Student: The target is an anti-sigma regulatory factor, a Ser/Thr protein kinase from Desulfonatronum: MRQNNPPGFDRLSLPAEYSSLDTFQEFVQERAESAGLPPSAYLKIVMVQEEVLLNIFKNAYPPERQGLVELACGQQEDGQGFLVRYTDQGRPFDPLSAPPPDVTLDIDDREEGGLGILLMKKMSRSQHYQREGDSNILELVFDP

The starting binder is a nanobody: EVQLVESGGGLVQAGGSLRLSCVASGISVRKSGLAWYRQPPGNERDWVATIYGKHLFYADSVKGRFTVSRDNAKNTLYLQMNSLEPEDTATYYCWDFNNDIWGQGTLVTVSS

Predicted starting complex, target first:
Amino acid sequence: MRQNNPPGFDRLSLPAEYSSLDTFQEFVQERAESAGLPPSAYLKIVMVQEEVLLNIFKNAYPPERQGLVELACGQQEDGQGFLVRYTDQGRPFDPLSAPPPDVTLDIDDREEGGLGILLMKKMSRSQHYQREGDSNILELVFDP
Amino acid sequence: EVQLVESGGGLVQAGGSLRLSCVASGISVRKSGLAWYRQPPGNERDWVATIYGKHLFYADSVKGRFTVSRDNAKNTLYLQMNSLEPEDTATYYCWDFNNDIWGQGTLVTVSS
């Protein structure tokens, strides 16, 4: 039995593959909208989530292993923001520790993945990564 | 209260077919994210398939052989299993993501 999610938050587990992206995006947007977040807030979530998920799809599991990613999300108590949590059982990988992109280069010359870190830090209120047992856990909090 | 009850398991020859049912109460199968998992003897539970809305996802080991569907009027999730192999022998569970509720499972045995 696994109880890593906050009580009362919705969650969805899908393969760590590009084909899961649109479904994860639909899932988080529906929940953010239902929680009353305006478009200025939930579009930030959708934008950041795409980068986070593509990074996980590329890096968490070797190509021959079909692993899962769990997304849990929901509005926290008053003033604490909208939580989005990503959990996978891939190799240890802290997406917050990669070098920042060199923003002096053309967009075409920037390393893939580095833009995701910039977006996480710029668009979310807080970011927390931890490795717990065999799981990578990334939590992001967004303001309404 | 949310409950999930699986049925339809049994003994089947390799190459055969079987359809499992998961009857839900306390949730709507139309609105829920639901999954099938299986636990082979002496092993951990493995993910088999997920349905969320109109989206369907399958483990590589079952793609092309297994199909998930639901009947909203009966509030039931189905797993149609074709071209069964001995490696498909397991107890099959349905699972509700939001409530973290499992059924009690139904045993499928595939003999050579």

How does it sit?

Tutor: Structures and binding changes here are computed predictions, not laboratory measurements. Numbering is sequential along each chain. The binder's CDR2 lies against target strand residues L12 to P15 and a helical surface from S20 to R31. CDR3 meets target D10 to S13. In the framework, W47 touches target P15 and L68, while D60 hydrogen-bonds to target Q66. The best design so far is our reference.

Student: Binder Y52 touches target L12, T23 and F27 and hydrogen-bonds to E30 and R31. Is binding better with Y52T?

Tutor: No, it is predicted to be far worse. No reliable pose emerges; threonine is probably too short to span those residues.

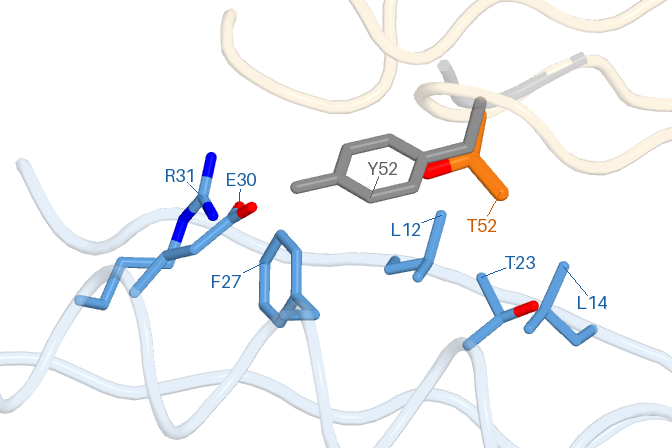
Y52T overlaid on the reference pose near target F27, E30 and R31, with the old side chain gray, the new orange and target residues blue. Here and below, any dashes link polar atoms that lie close in one sampled model; some don't hold up in repeat predictions, and the text doesn't count them.

Student: Binder D100 forms a salt bridge with target R11. Is the D100Q mutant a better binder than the reference?

Tutor: No, it is predicted to be much poorer, with no dependable placement. Losing the salt bridge may matter in this design.

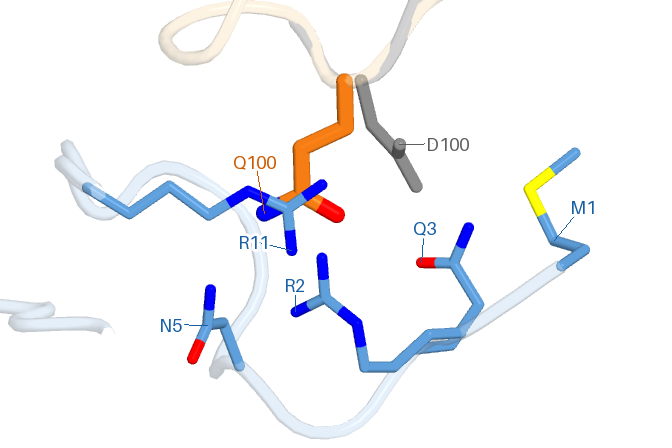
D100Q overlaid on the reference pose near target Q3 and R11.

Student: How would Y52H, changing the ring against target F27, affect the interaction?

Tutor: It is expected to weaken it. The pose is uncertain, but histidine may lack the reach for target E30 and R31.

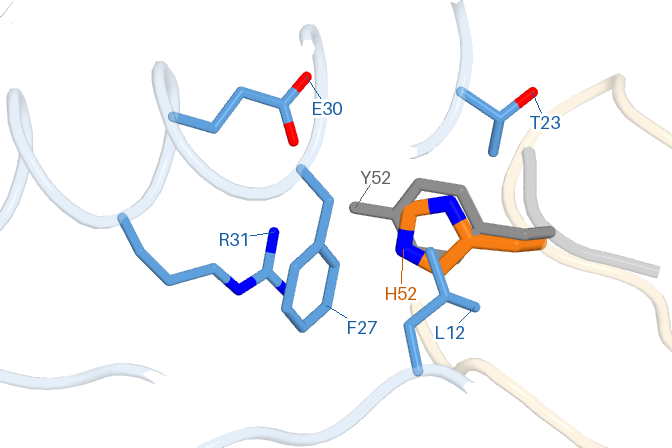
Y52H with target F27, E30 and R31.

Student: G33, in CDR1, has no steady target contact. Is G33P harmful or helpful?

Tutor: Helpful, as modelled, and it becomes the reference. Proline grazes target R11 and L12, while binder D100 loses its packing against R11. With so little new contact, a stiffer loop may be the reason.

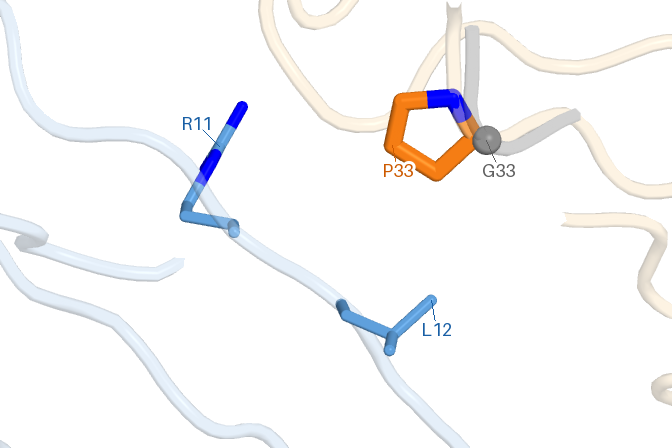
G33P with target R11 and L12.

Student: Binder N98 touches target D10 and hydrogen-bonds to R11's backbone. Tell me whether N98S gains or loses affinity.

Tutor: It loses much predicted affinity and has no clear pose. Serine may be too short for that backbone bond.

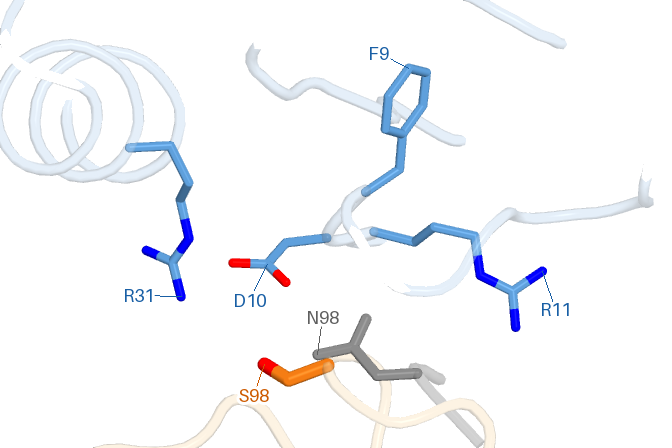
N98S with target F9, D10 and R11.

Student: Binder D100 now only brushes target R11. Is binding better with D100R?

Tutor: Yes, predicted binding is better, and this replacement stays. Arginine rests against target R11 despite their like charges, and binder Y58 loses its backbone hydrogen bond to target Q66. These contacts don't readily explain the gain.

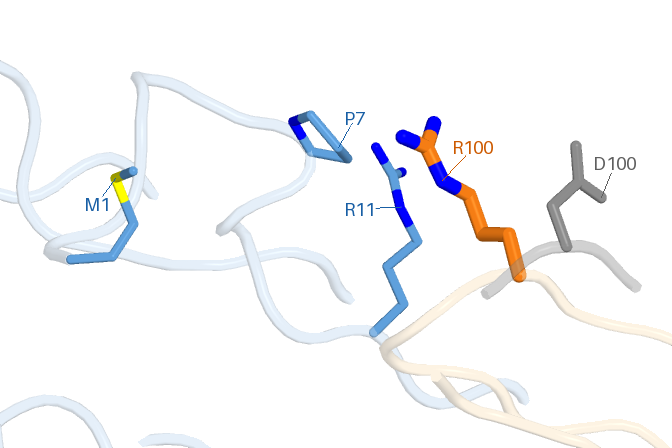
D100R with target M1, P7 and R11.

Student: Y52F removes the hydroxyl from the residue bonding to target E30 and R31. Is this version a better binder?

Tutor: No, it is computed to be poorer. The ring touches target L12, T23, F27 and R31, but both hydrogen bonds disappear, suggesting that packing cannot substitute for them.

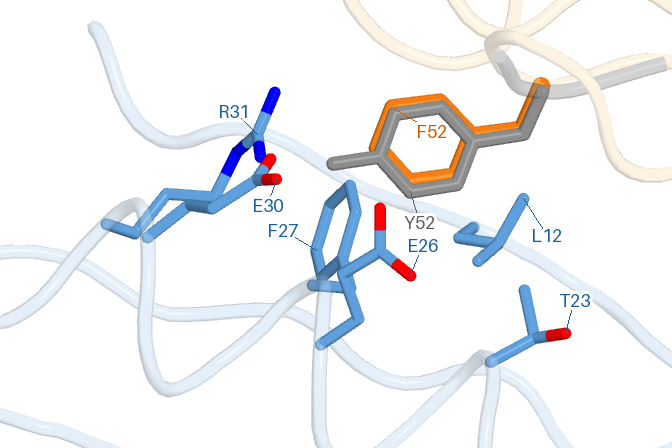
Y52F with target L12, F27, E30 and R31.

Student: With R100 in place, binder N98 still bonds to target R11's backbone. How would N98S change the interaction now?

Tutor: It is expected to weaken it greatly. Serine only skims target F9 and D10, and the missing backbone bond is the likely cost.

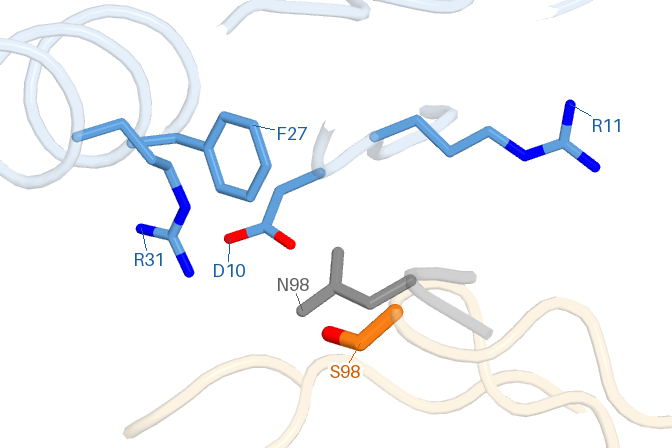
N98S with target D10 and R11.

Student: Binder F57 lies against target L14, P15, S20 and T23. Is F57Y harmful or helpful?

Tutor: Helpful, by prediction, so it joins the reference. Tyrosine keeps those contacts, touches target S19, and hydrogen-bonds to S19's backbone and to T23. Binder Y58 also regains its bond to target Q66. The hydroxyl seems to suit the polar rim of this hydrophobic patch.

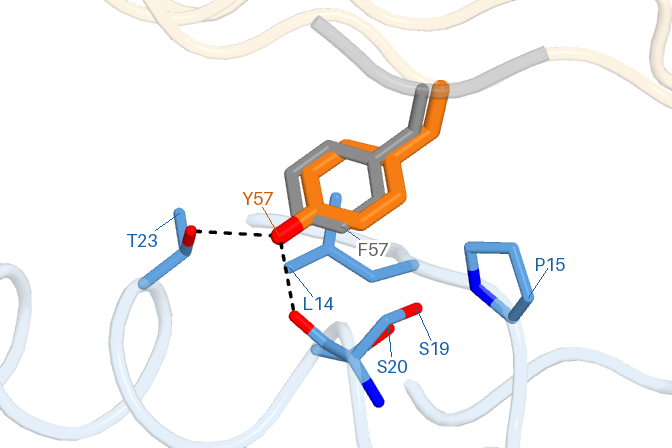
F57Y with target L14, P15, S19, S20 and T23.

Student: Tell me whether N98D gains or loses affinity, given asparagine's contacts with target D10 and R11.

Tutor: Predicted affinity falls sharply. Aspartate still touches target D10, but puts two negative charges together. It also lacks the amide that probably donates the hydrogen bond to R11's backbone.

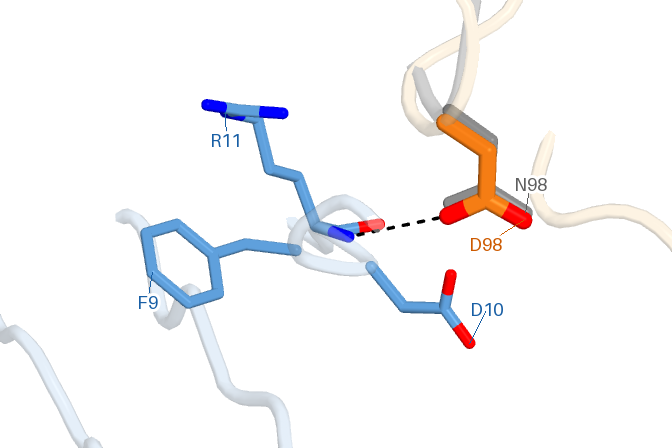
N98D with target F9, D10 and R11.

Student: Binder H55 rests on target T23 and hydrogen-bonds to it and E26. Is binding better with H55T?

Tutor: No, modelled binding is far worse. Threonine hardly reaches target T23, both bonds vanish, and binder Y57 loses its packing against target S19. Histidine's length and two ring nitrogens probably let it bridge this turn of helix.

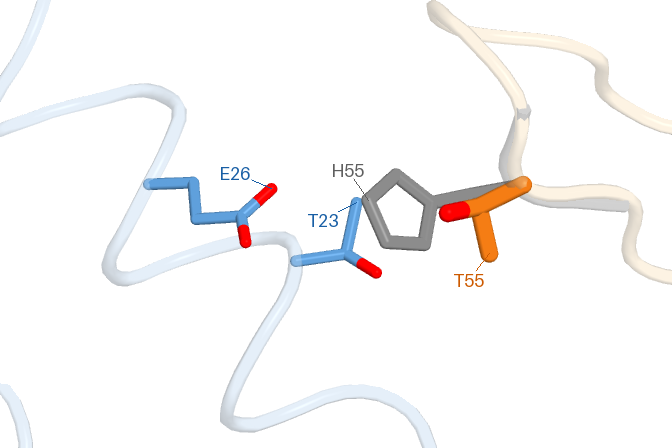
H55T with target T23 and E26.

Student: Binder T50 touches target L14 and, in this reference, hydrogen-bonds to S13's backbone. Is the T50L mutant a better binder?

Tutor: No, it is predicted to be much poorer and cannot be placed reliably. Leucine has no hydroxyl and may crowd the target strand.

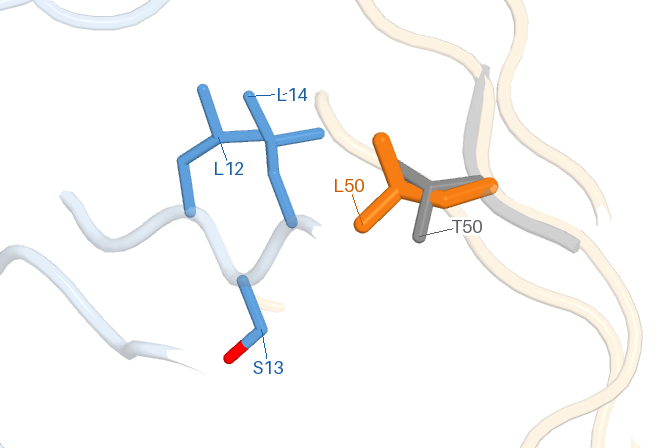
T50L overlaid on the reference pose near target L12, S13 and L14.

Student: With Y57 present, binder N98 keeps its contacts with target D10 and R11. How would N98S change this interaction?

Tutor: It would greatly weaken predicted binding. Serine hydrogen-bonds to target D10 here, which apparently cannot make up for the lost bond to R11's backbone.

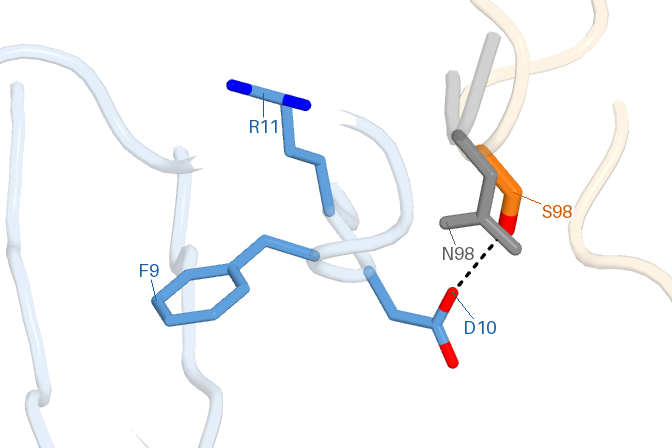
N98S with target F9, D10 and R11.

Student: Binder Y57 covers target L14, P15 and S20 and bonds to S19 and T23. Is Y57Q harmful or helpful?

Tutor: Very harmful, as computed, with no trustworthy pose. Glutamine can form hydrogen bonds, but this patch probably needs the broad ring that phenylalanine and tyrosine share.

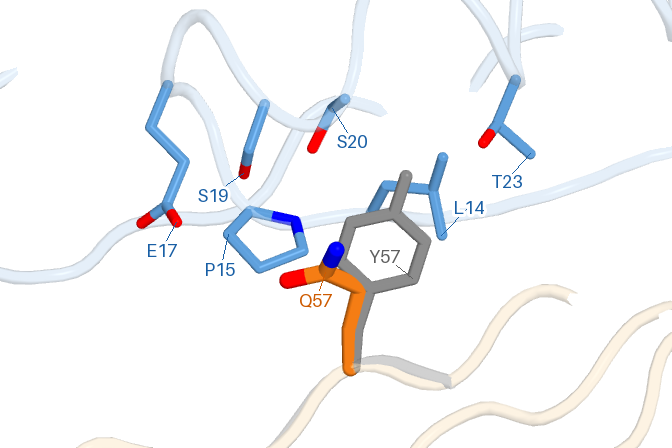
Y57Q overlaid on the reference pose near target L14, P15, S19 and T23.

Student: Binder F97 sits against target R11, L12 and S13. Tell me whether F97D gains or loses affinity.

Tutor: It gains predicted affinity and becomes the reference. Aspartate touches target L12 and hydrogen-bonds to S13's backbone, while binder T50 loses its own bond there. Binder P33 now settles against target L12, binder N98 adds a bond from its own backbone to target R11, and binder R100 forms a salt bridge with target E70. The smaller, polar residue may let CDR3 fit the strand more closely.

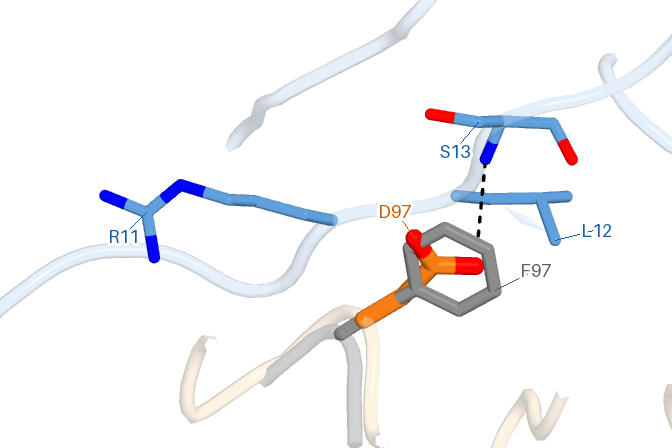
F97D with target R11, L12 and S13.

Student: Binder Y52 still touches target L12, T23 and F27 and bonds to E30 and R31. Is binding better with Y52S?

Tutor: No, it is predicted to be worse. Serine makes only faint contact with target L12 and T23, probably because it is too small to fill the ring's place.

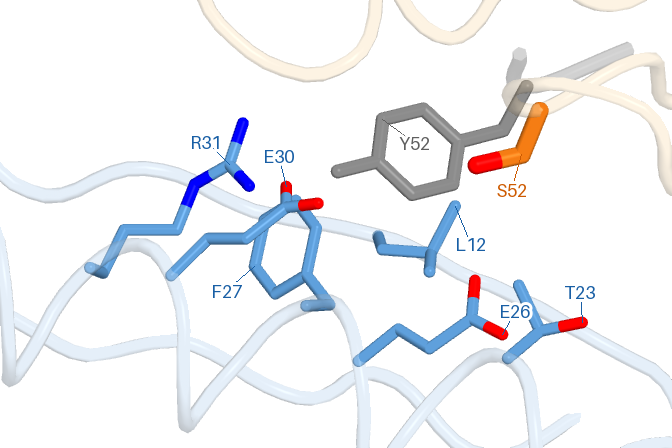
Y52S with target L12, T23, F27, E30 and R31.

Student: Binder N98 touches target D10 and now bonds to R11 through both side chain and backbone. Is the N98I version a better binder?

Tutor: No, it is expected to be far poorer. Isoleucine keeps contact with target D10 but loses the hydrogen bonding to R11, which again looks like asparagine's main contribution.

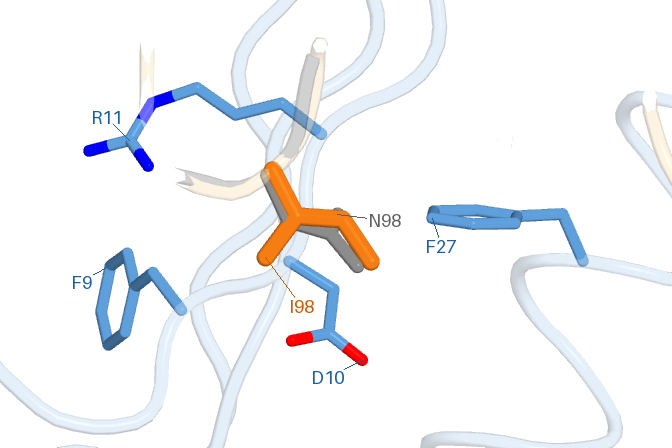
N98I with target F9, D10 and R11.

Student: Which design comes out best?

Tutor: The one carrying G33P, F57Y, F97D and D100R, with a confidently modelled interface and far better predicted binding than the start: EVQLVESGGGLVQAGGSLRLSCVASGISVRKSPLAWYRQPPGNERDWVATIYGKHLYYADSVKGRFTVSRDNAKNTLYLQMNSLEPEDTATYYCWDDNNRIWGQGTLVTVSS

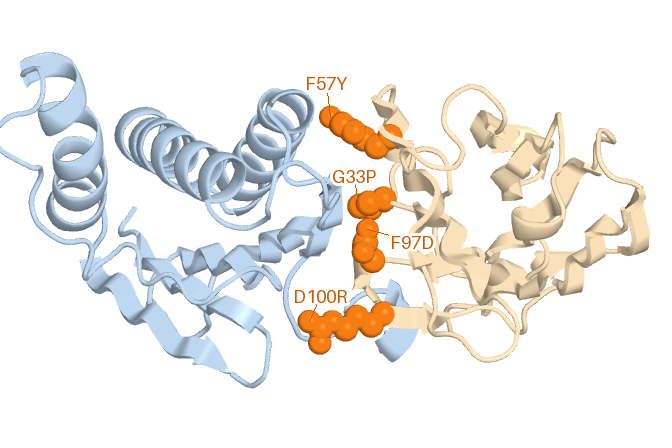
The final complex, with the target pale blue, the binder pale orange and side chains differing from the start as orange spheres.

Student: What does this target want from a binder?

Tutor: The predictions favor rings that also form hydrogen bonds in CDR2: Y52 reaching across target F27 to E30 and R31, H55 bridging target T23 and E26, and Y57 covering target L14 and P15 while bonding to S19 and T23.

Along the target strand, they favor compact polar side chains that bond to its backbone, with binder N98 at target R11 and binder D97 at target S13. Nearby in the binder, they prefer proline at 33, threonine over leucine at 50, and arginine at 100, though arginine appears only alongside P33. Binder W47, Y58 and D60 also make contacts, but no mutant tests them.

They disfavor shrinking binder positions 52, 55 or 57, removing Y52's hydroxyl, putting glutamine at 100 in the starting design, and exchanging N98 for serine, aspartate or isoleucine.